Side-chain changes in a nanobody designed against a high potential iron-sulfur protein

The target was a high potential iron-sulfur protein from Rhodanobacteraceae, a member of a family of small electron carriers. Its sequence: MRASAAGLPHLSPTDPAAQALGYVEDTAQVDQAKYPNHKPSQDCSNCNFYRGAAGAPWGPCQLFPGKDVNAKGWCSAHATRK

The binder was a 123-residue nanobody, numbered sequentially along the chain rather than by an antibody scheme. It started as: EVQLVESGGGVVQPGGSLRLSCAASGFTISNSYNYWYRQAAGIERELIASIDPDGPTLYVDSVKGRFTISRDNSENTMYLQMNSLRAEDTGLYYCASIVEIKSPGGGISEIYWGQGTLVTVSS

A model of the two together, with the target as the first chain:
């Protein structure tokens, strides 16, 4: 199955799955008290589960099938790409 | 070899209960972030519950209070207890785990999925 050339619908921070994983569209907005392991250098663009093109502002994520996430966003399942 | 195998799906009446199991092999489930997703017909699979390595759990609002994620580390198995089932809970239920895999240049985290187990809630 192929994603359309226009991209997928944007994941909303109010989406139930987004709320469950603490997804925010900008990593600077993360609640540090709730997610003390979060680092400001972490965002979707450097996450192992992110599948967006380099430089694209939005792209797919394996944890949110059918949706594009903001490349500057973050969620609690972030794993730095090595 | 990393594997996740779901079981426990079936047909149940509204208001009924089911317990799903996700047996893990090739990694230690207590060292991983673990999830349950469900997929209704014609819709992408959606996260419904998670359990972190240190124990905290999260649920989407539609299942909160009715479903409980847990694990038994001695059996290397994760569970989803589903109570007060409704017709809208019908779907294919998948477990998933984020597992650290050793590779050249250091460890890398990968997501692994089970095959899915079907839950049908019908009167």
């Amino acid at each position: 199955m192929r994603a359309s050339a226009a991209g997928l619908p944007h994941l909303s921070p109010t989406d139930p799955a987004a709320q469950a994983l603490g997804y925010v569209e900008d990593t600077a907005q993360v609640d540090q008290a709730k997610y003390p392991n979060h680092k400001p250098s972490q965002d979707c663009s450097n996450c192992n589960f992110y599948r967006g093109a380099a430089g694209a502002p939005w792209g797919p994520c394996q944890l949110f099938p059918g949706k594009d996430v903001n490349a500057k966003g973050w969620c609690s399942a972030h794993a730095t790409r090595k | 070899e990393v594997q996740l195998v779901e079981s426990g799906g079936g047909v149940v009446q509204p208001g009924g209960s089911l317990r799903l199991s996700c047996a893990a092999s090739g990694f230690t489930i207590s060292n991983s972030y673990n999830y349950w997703y469900r997929q209704a017909a014609g819709i992408e699979r959606e996260l419904i519950a998670s359990i972190d390595p240190d124990g905290p759990t999260l649920y989407v609002d539609s299942v909160k209070g009715r479903f409980t994620i847990s694990r038994d580390n001695s059996e290397n198995t994760m569970y989803l207890q589903m109570n007060s089932l409704r017709a809208e809970d019908t779907g294919l239920y998948y477990c998933a785990s984020i597992v650290e895999i050793k590779s050249p240049g250091g460890g890398i985290s990968e997501i692994y999925w089970g095959q899915g187990t079907l839950v049908t809630v019908s009167s």

The site on the target comprised Pro16, Ala17, Ala20 and Leu21 in helices, plus loop residues Asn48, Phe49, Gln62, Leu63, Pro65, Gly66, Ser76, Ala77, Ala79 and Lys82. All structures and binding effects here were predicted by computer, not measured.

1. The first mutant carried S109F in CDR3, where the serine made a backbone hydrogen bond to target Asn48. It was predicted to bind worse than the starting design. No reliable pose emerged, so it is only a guess that the large ring disturbed the loop holding that bond.

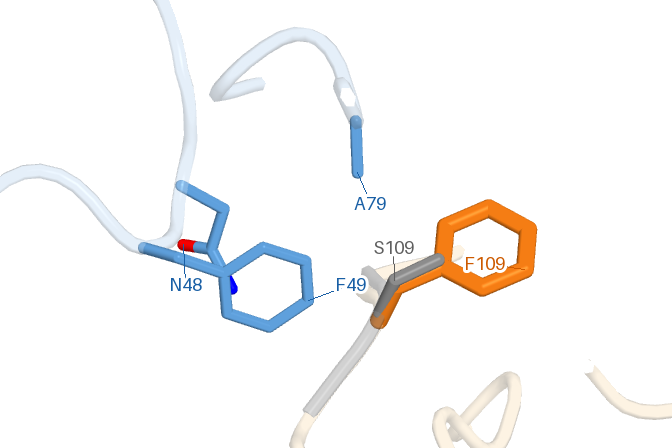
S109F overlaid on the earlier pose near target Asn48, Phe49 and Ala79, with the old side chain gray, the new one orange and target residues blue. In every panel, a dashed line is a polar contact in that particular model; the text goes by what most predictions agree on, which may be fewer bonds.

2. I98Y replaced a CDR3 isoleucine that rested against target Phe49. This mutant was expected to be a far weaker binder, and it could not be placed on the target with confidence. The space beside Phe49 may have suited a compact, branched side chain better than a long, rigid ring.

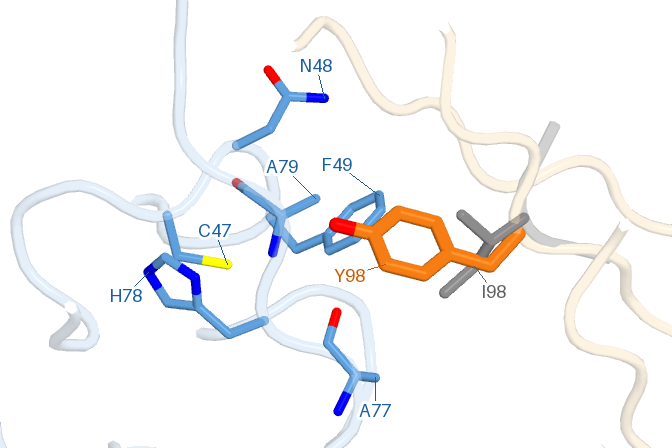
I98Y overlaid on the earlier pose, with target residues including Asn48, Phe49 and Ala77.

3. G107E put an acid in place of a CDR3 glycine that only grazed target Lys82. Predicted binding was about the same, so the starting design stayed. The glutamate also only grazed the lysine, suggesting that nearby opposite charges are not enough to make a useful salt bridge.

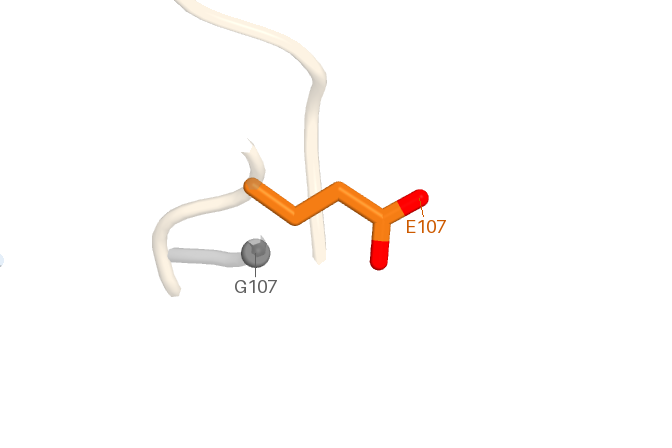
G107E, with no target residue close enough to draw.

4. Y33K and I108V came together. Tyr33 in CDR1 had no consistent target contact, and Ile108 in CDR3 brushed target Asn48. The pair was predicted to bind far better and became the best design so far. Lys33 lay against target Ala77, while Val108 lightly touched target Asn48 and Lys82. Binder Tyr37 gained packing with target Pro65, and binder Ile111 lost it with target Leu63. The nanobody may have settled into a better position, but neither change could be credited alone.

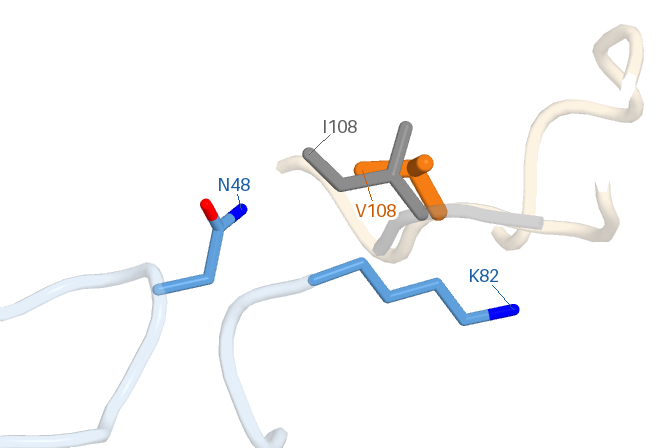
I108V beside target Asn48 and Lys82.

5. L58A shortened a CDR2 leucine that made only marginal contact with target Ala20. The result was expected to be a far stronger binder, and Ala58 was carried forward with Lys33 and Val108. The alanine sat snugly against Ala20. Binder Tyr35 and Ile111 also picked up packing with target Leu63, as did binder Ile98 with target Ala77. The leucine had probably acted as a spacer, and trimming it let the surfaces close together.

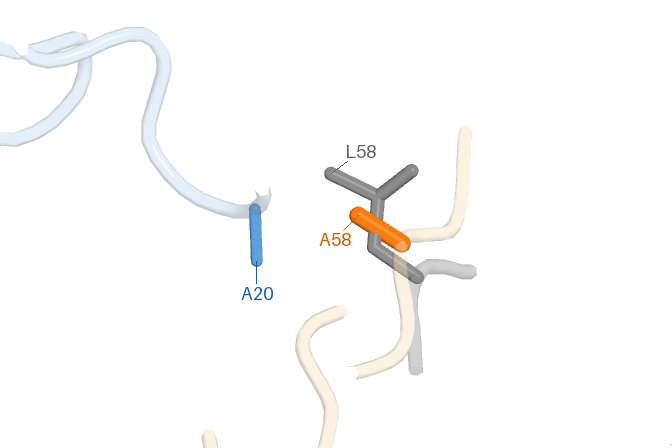
L58A beside target Ala20.

6. The next mutant combined I101V and G107Y in CDR3. Ile101 had no lasting target contact, and Gly107 skimmed target Lys82. The changes were predicted to be harmless, without a gain, and were not kept. Val101 stayed off the target and Tyr107 only skimmed Lys82, so the added ring apparently found little to cover.

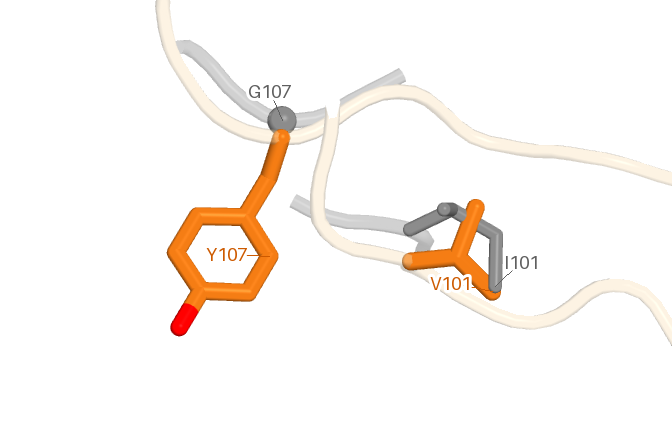
G107Y and I101V, with no target residue within drawing range.

7. S30A removed a hydroxyl from a CDR1 residue that made no regular contact with the target. Predicted binding hardly moved, and the serine stayed. Alanine made no regular contact either, as would be expected outside the interface.

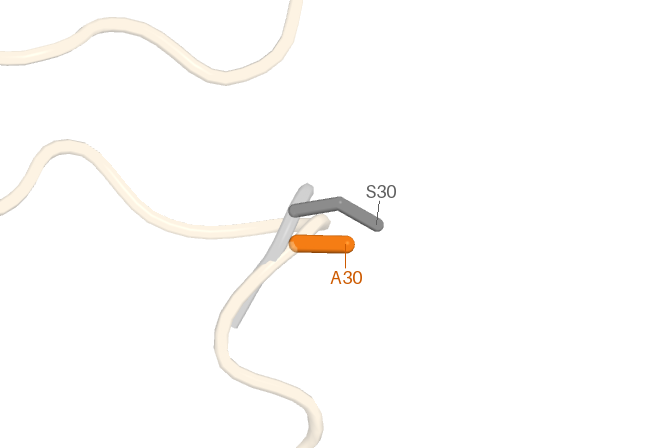
S30A, with no target residue near enough to show.

8. Y35I and I111F changed two packing residues. Tyr35 in CDR1 lay against target Leu21 and Leu63, and Ile111 in CDR3 against target Phe49, Gln62 and Leu63. The mutant was predicted to bind worse than the best design so far. Phe111 kept the same partners, but Ile35 lost Leu21 and scarcely reached Leu63. Binder Leu47 lost its packing with target Ala17, although binder Lys33, which had loosened from target Ala77, pressed against it again. A gap left by the shorter residue at 35 was a plausible cause, but neither change was tested alone.

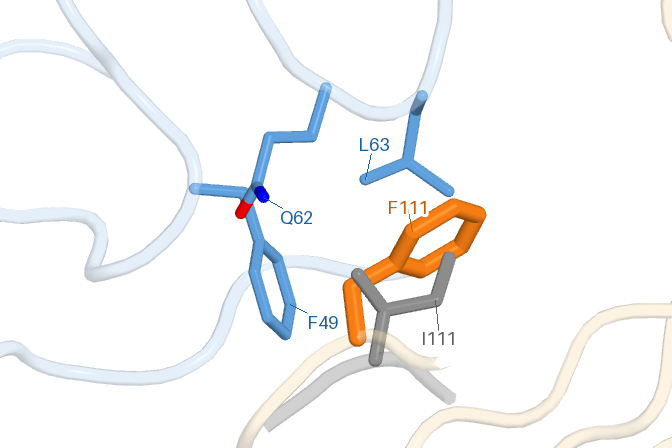
I111F among target Phe49, Gln62 and Leu63.

9. G107W and I111S replaced the glycine at the fringe of target Lys82 and the isoleucine spanning target Phe49, Gln62 and Leu63. Together they were predicted to be very harmful, and no dependable pose was found. Since position 107 had tolerated glutamate and tyrosine, the likelier problem was a small polar serine facing that largely hydrophobic patch, though the tryptophan could have contributed.

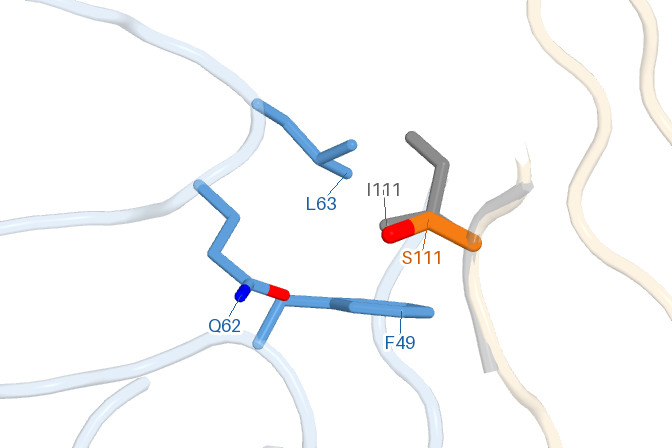
I111S with target Phe49, Gln62 and Leu63.

10. V108Y enlarged a valine that, in the best design so far, leaned on target Lys82. This mutant was expected to bind about equally well and was not adopted. Tyrosine made only slight contact with the lysine, which suggested that close packing there mattered little.

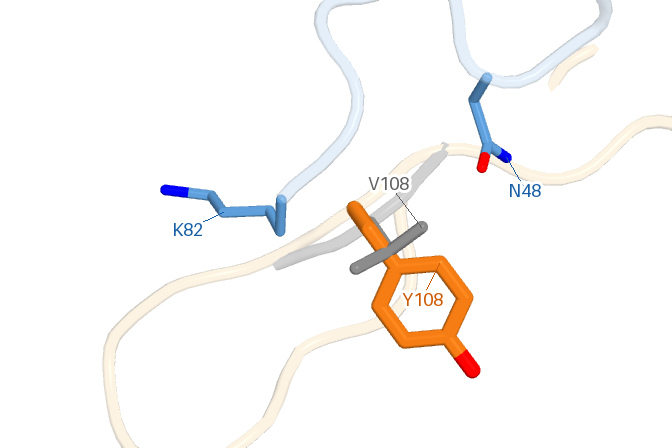
V108Y near target Asn48 and Lys82.

11. K33L swapped out the lysine that now lightly touched target Ser76 and Ala77. The change was predicted to be harmful. Leucine made the same light contacts, while binder Ile111 lost its packing with target Gln62. A flexible, charged side chain may suit this position better than a branched hydrophobic one, but the local contacts did not explain the difference.

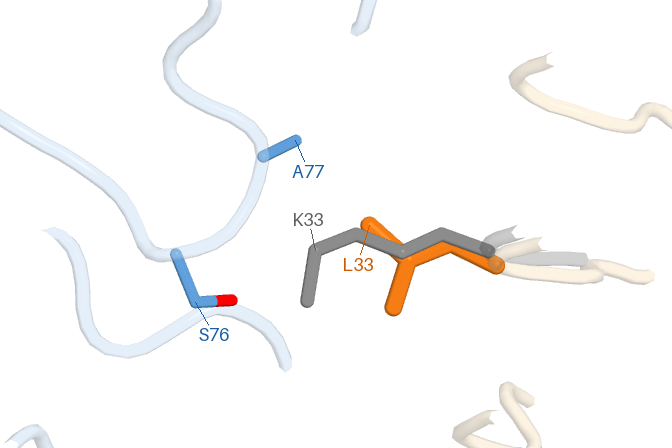
K33L next to target Ser76 and Ala77.

12. Y35W and V108I enlarged the tyrosine lying on target Leu21 and Leu63 and restored isoleucine where valine met target Lys82. The mutant was predicted to bind far worse. Trp35 contacted target Leu63 and Ala77 but no longer Leu21, and Ile108 just brushed target Asn48. Binder Leu47, Ile98 and Ile111 lost packing with target Ala17, Ala77 and Leu63, respectively. The bulky indole may have wedged the surfaces apart, although the reversion at 108 could have shared the blame.

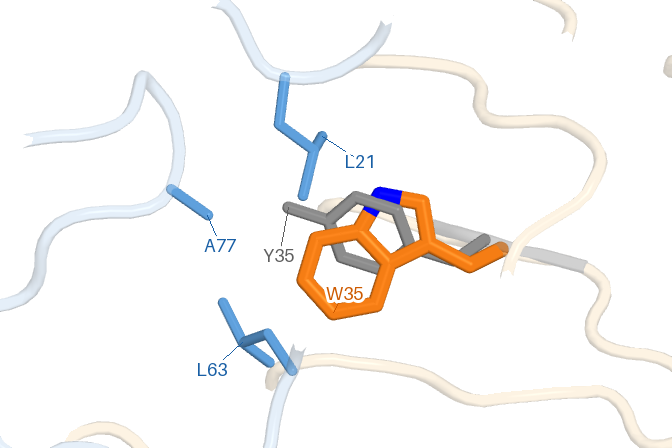
Y35W among target Leu21, Leu63 and Ala77.

13. V108S put a small polar residue in place of the valine against target Lys82. It was predicted to be harmless, though no better, so valine stayed. Serine had no persistent target contact, and packing lapsed between binder Tyr35 and target Leu21 and between binder Ile98 and target Ala77. Evidently a lost modelled contact does not always carry a cost.

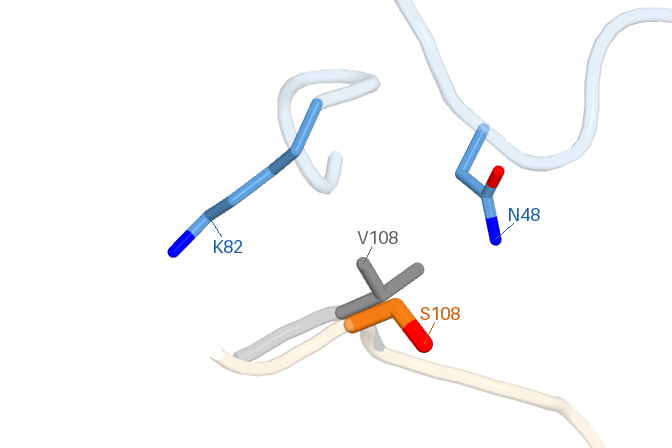
V108S near target Asn48 and Lys82.

14. V108E placed a negative charge where the same valine met target Lys82. Predicted binding was essentially unchanged, and the change was not retained. Glutamate lay against target Asn48 and Lys82, and binder Gly107 gained a backbone hydrogen bond to Lys82. The cost of stripping water from these polar groups may have cancelled the benefit of the new contacts.

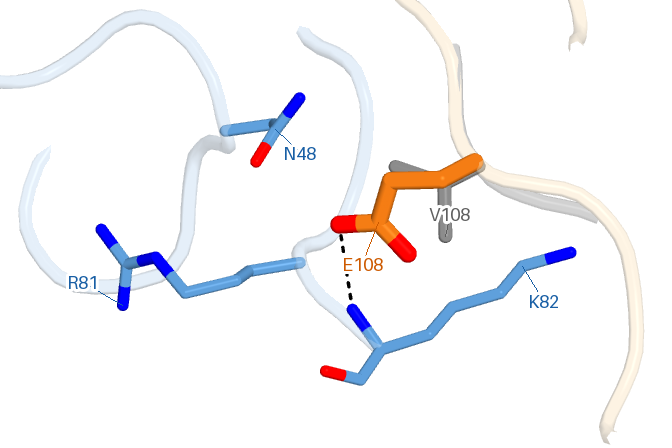
V108E with target Asn48, Arg81 and Lys82.

15. I98Y was paired with S109V. Ile98 now rested on target Phe49 and Ala77, and Ser109 still made its backbone hydrogen bond to target Asn48. The mutant was expected to be a far weaker binder and gave no trustworthy pose. I98Y alone had done similar damage in the starting design, so crowding by the tyrosine was a reasonable inference. The valine's share remained unknown.

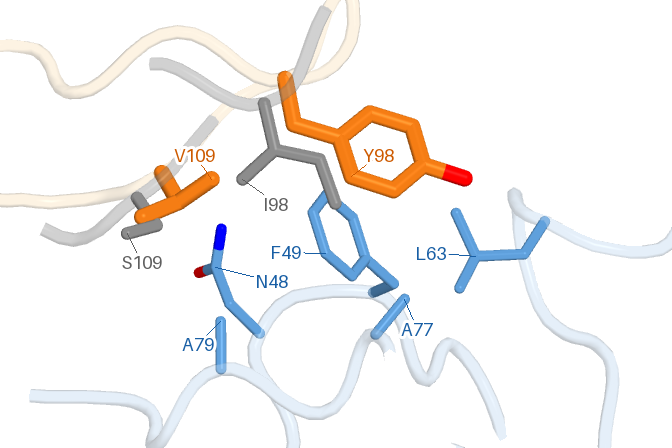
I98Y and S109V overlaid on the earlier pose, with target Asn48, Phe49, Leu63, Ala77 and Ala79.

16. S50M lengthened a CDR2 serine that just reached target Leu21. The change was predicted to be neutral and was not kept. Methionine did settle against Leu21, but binder Tyr35 and Leu47 already contacted that residue, perhaps leaving little to gain.

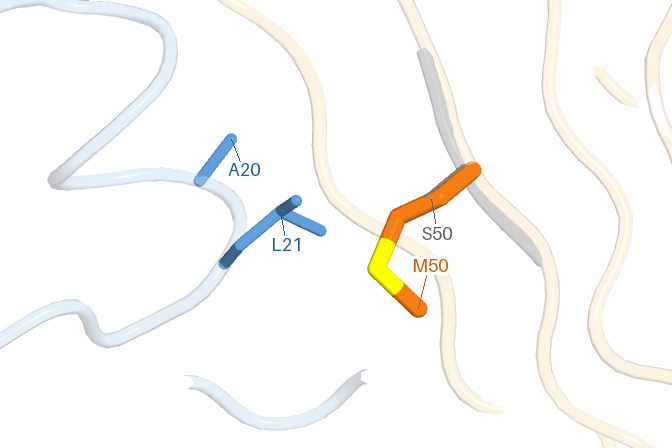
S50M beside target Ala20 and Leu21.

The best design overall was mutant 5, carrying Y33K, L58A and I108V. It was predicted to bind far better than the start, with a confidently modelled interface. Its sequence: EVQLVESGGGVVQPGGSLRLSCAASGFTISNSKNYWYRQAAGIERELIASIDPDGPTAYVDSVKGRFTISRDNSENTMYLQMNSLRAEDTGLYYCASIVEIKSPGGGVSEIYWGQGTLVTVSS

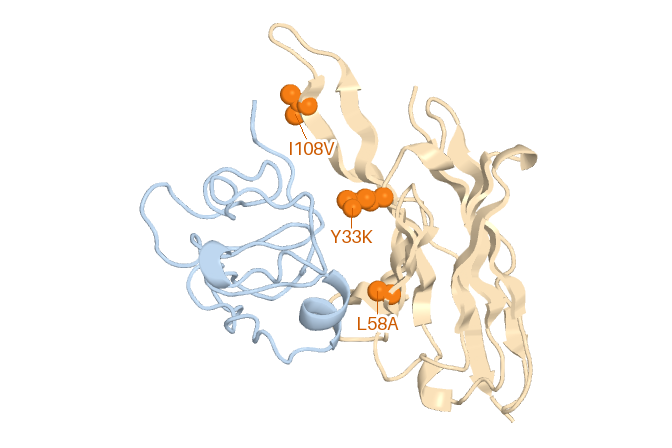
The final complex, with the target pale blue, the binder pale orange and the side chains from Y33K, L58A and I108V as orange spheres.

For this target, the predictions favored a close fit over a mostly hydrophobic surface. Binder Tyr35 covered target Leu21 and Leu63, while binder Ile98 and Ile111 shared target Phe49. The framework contributed too, although it was never varied: binder Tyr37 hydrogen bonded to the backbone of target Leu63 and joined binder Glu44 and Arg45 around target Pro65, and binder Leu47 and Val60 lay against the target's helical residues.

The favored side chains were a small alanine at 58, lysine over leucine at 33, tyrosine at 35, isoleucines at 98 and 111, and serine at 109, with its backbone bond to target Asn48. Position 108 accepted tyrosine, serine or glutamate in place of valine, and the changes tried at 30, 50, 101 and 107 brought no gain. The predictions argued against leucine at 58 and aromatic rings at 98 or 109 and, on the weaker evidence of paired changes, against resizing Tyr35 or making 111 small and polar.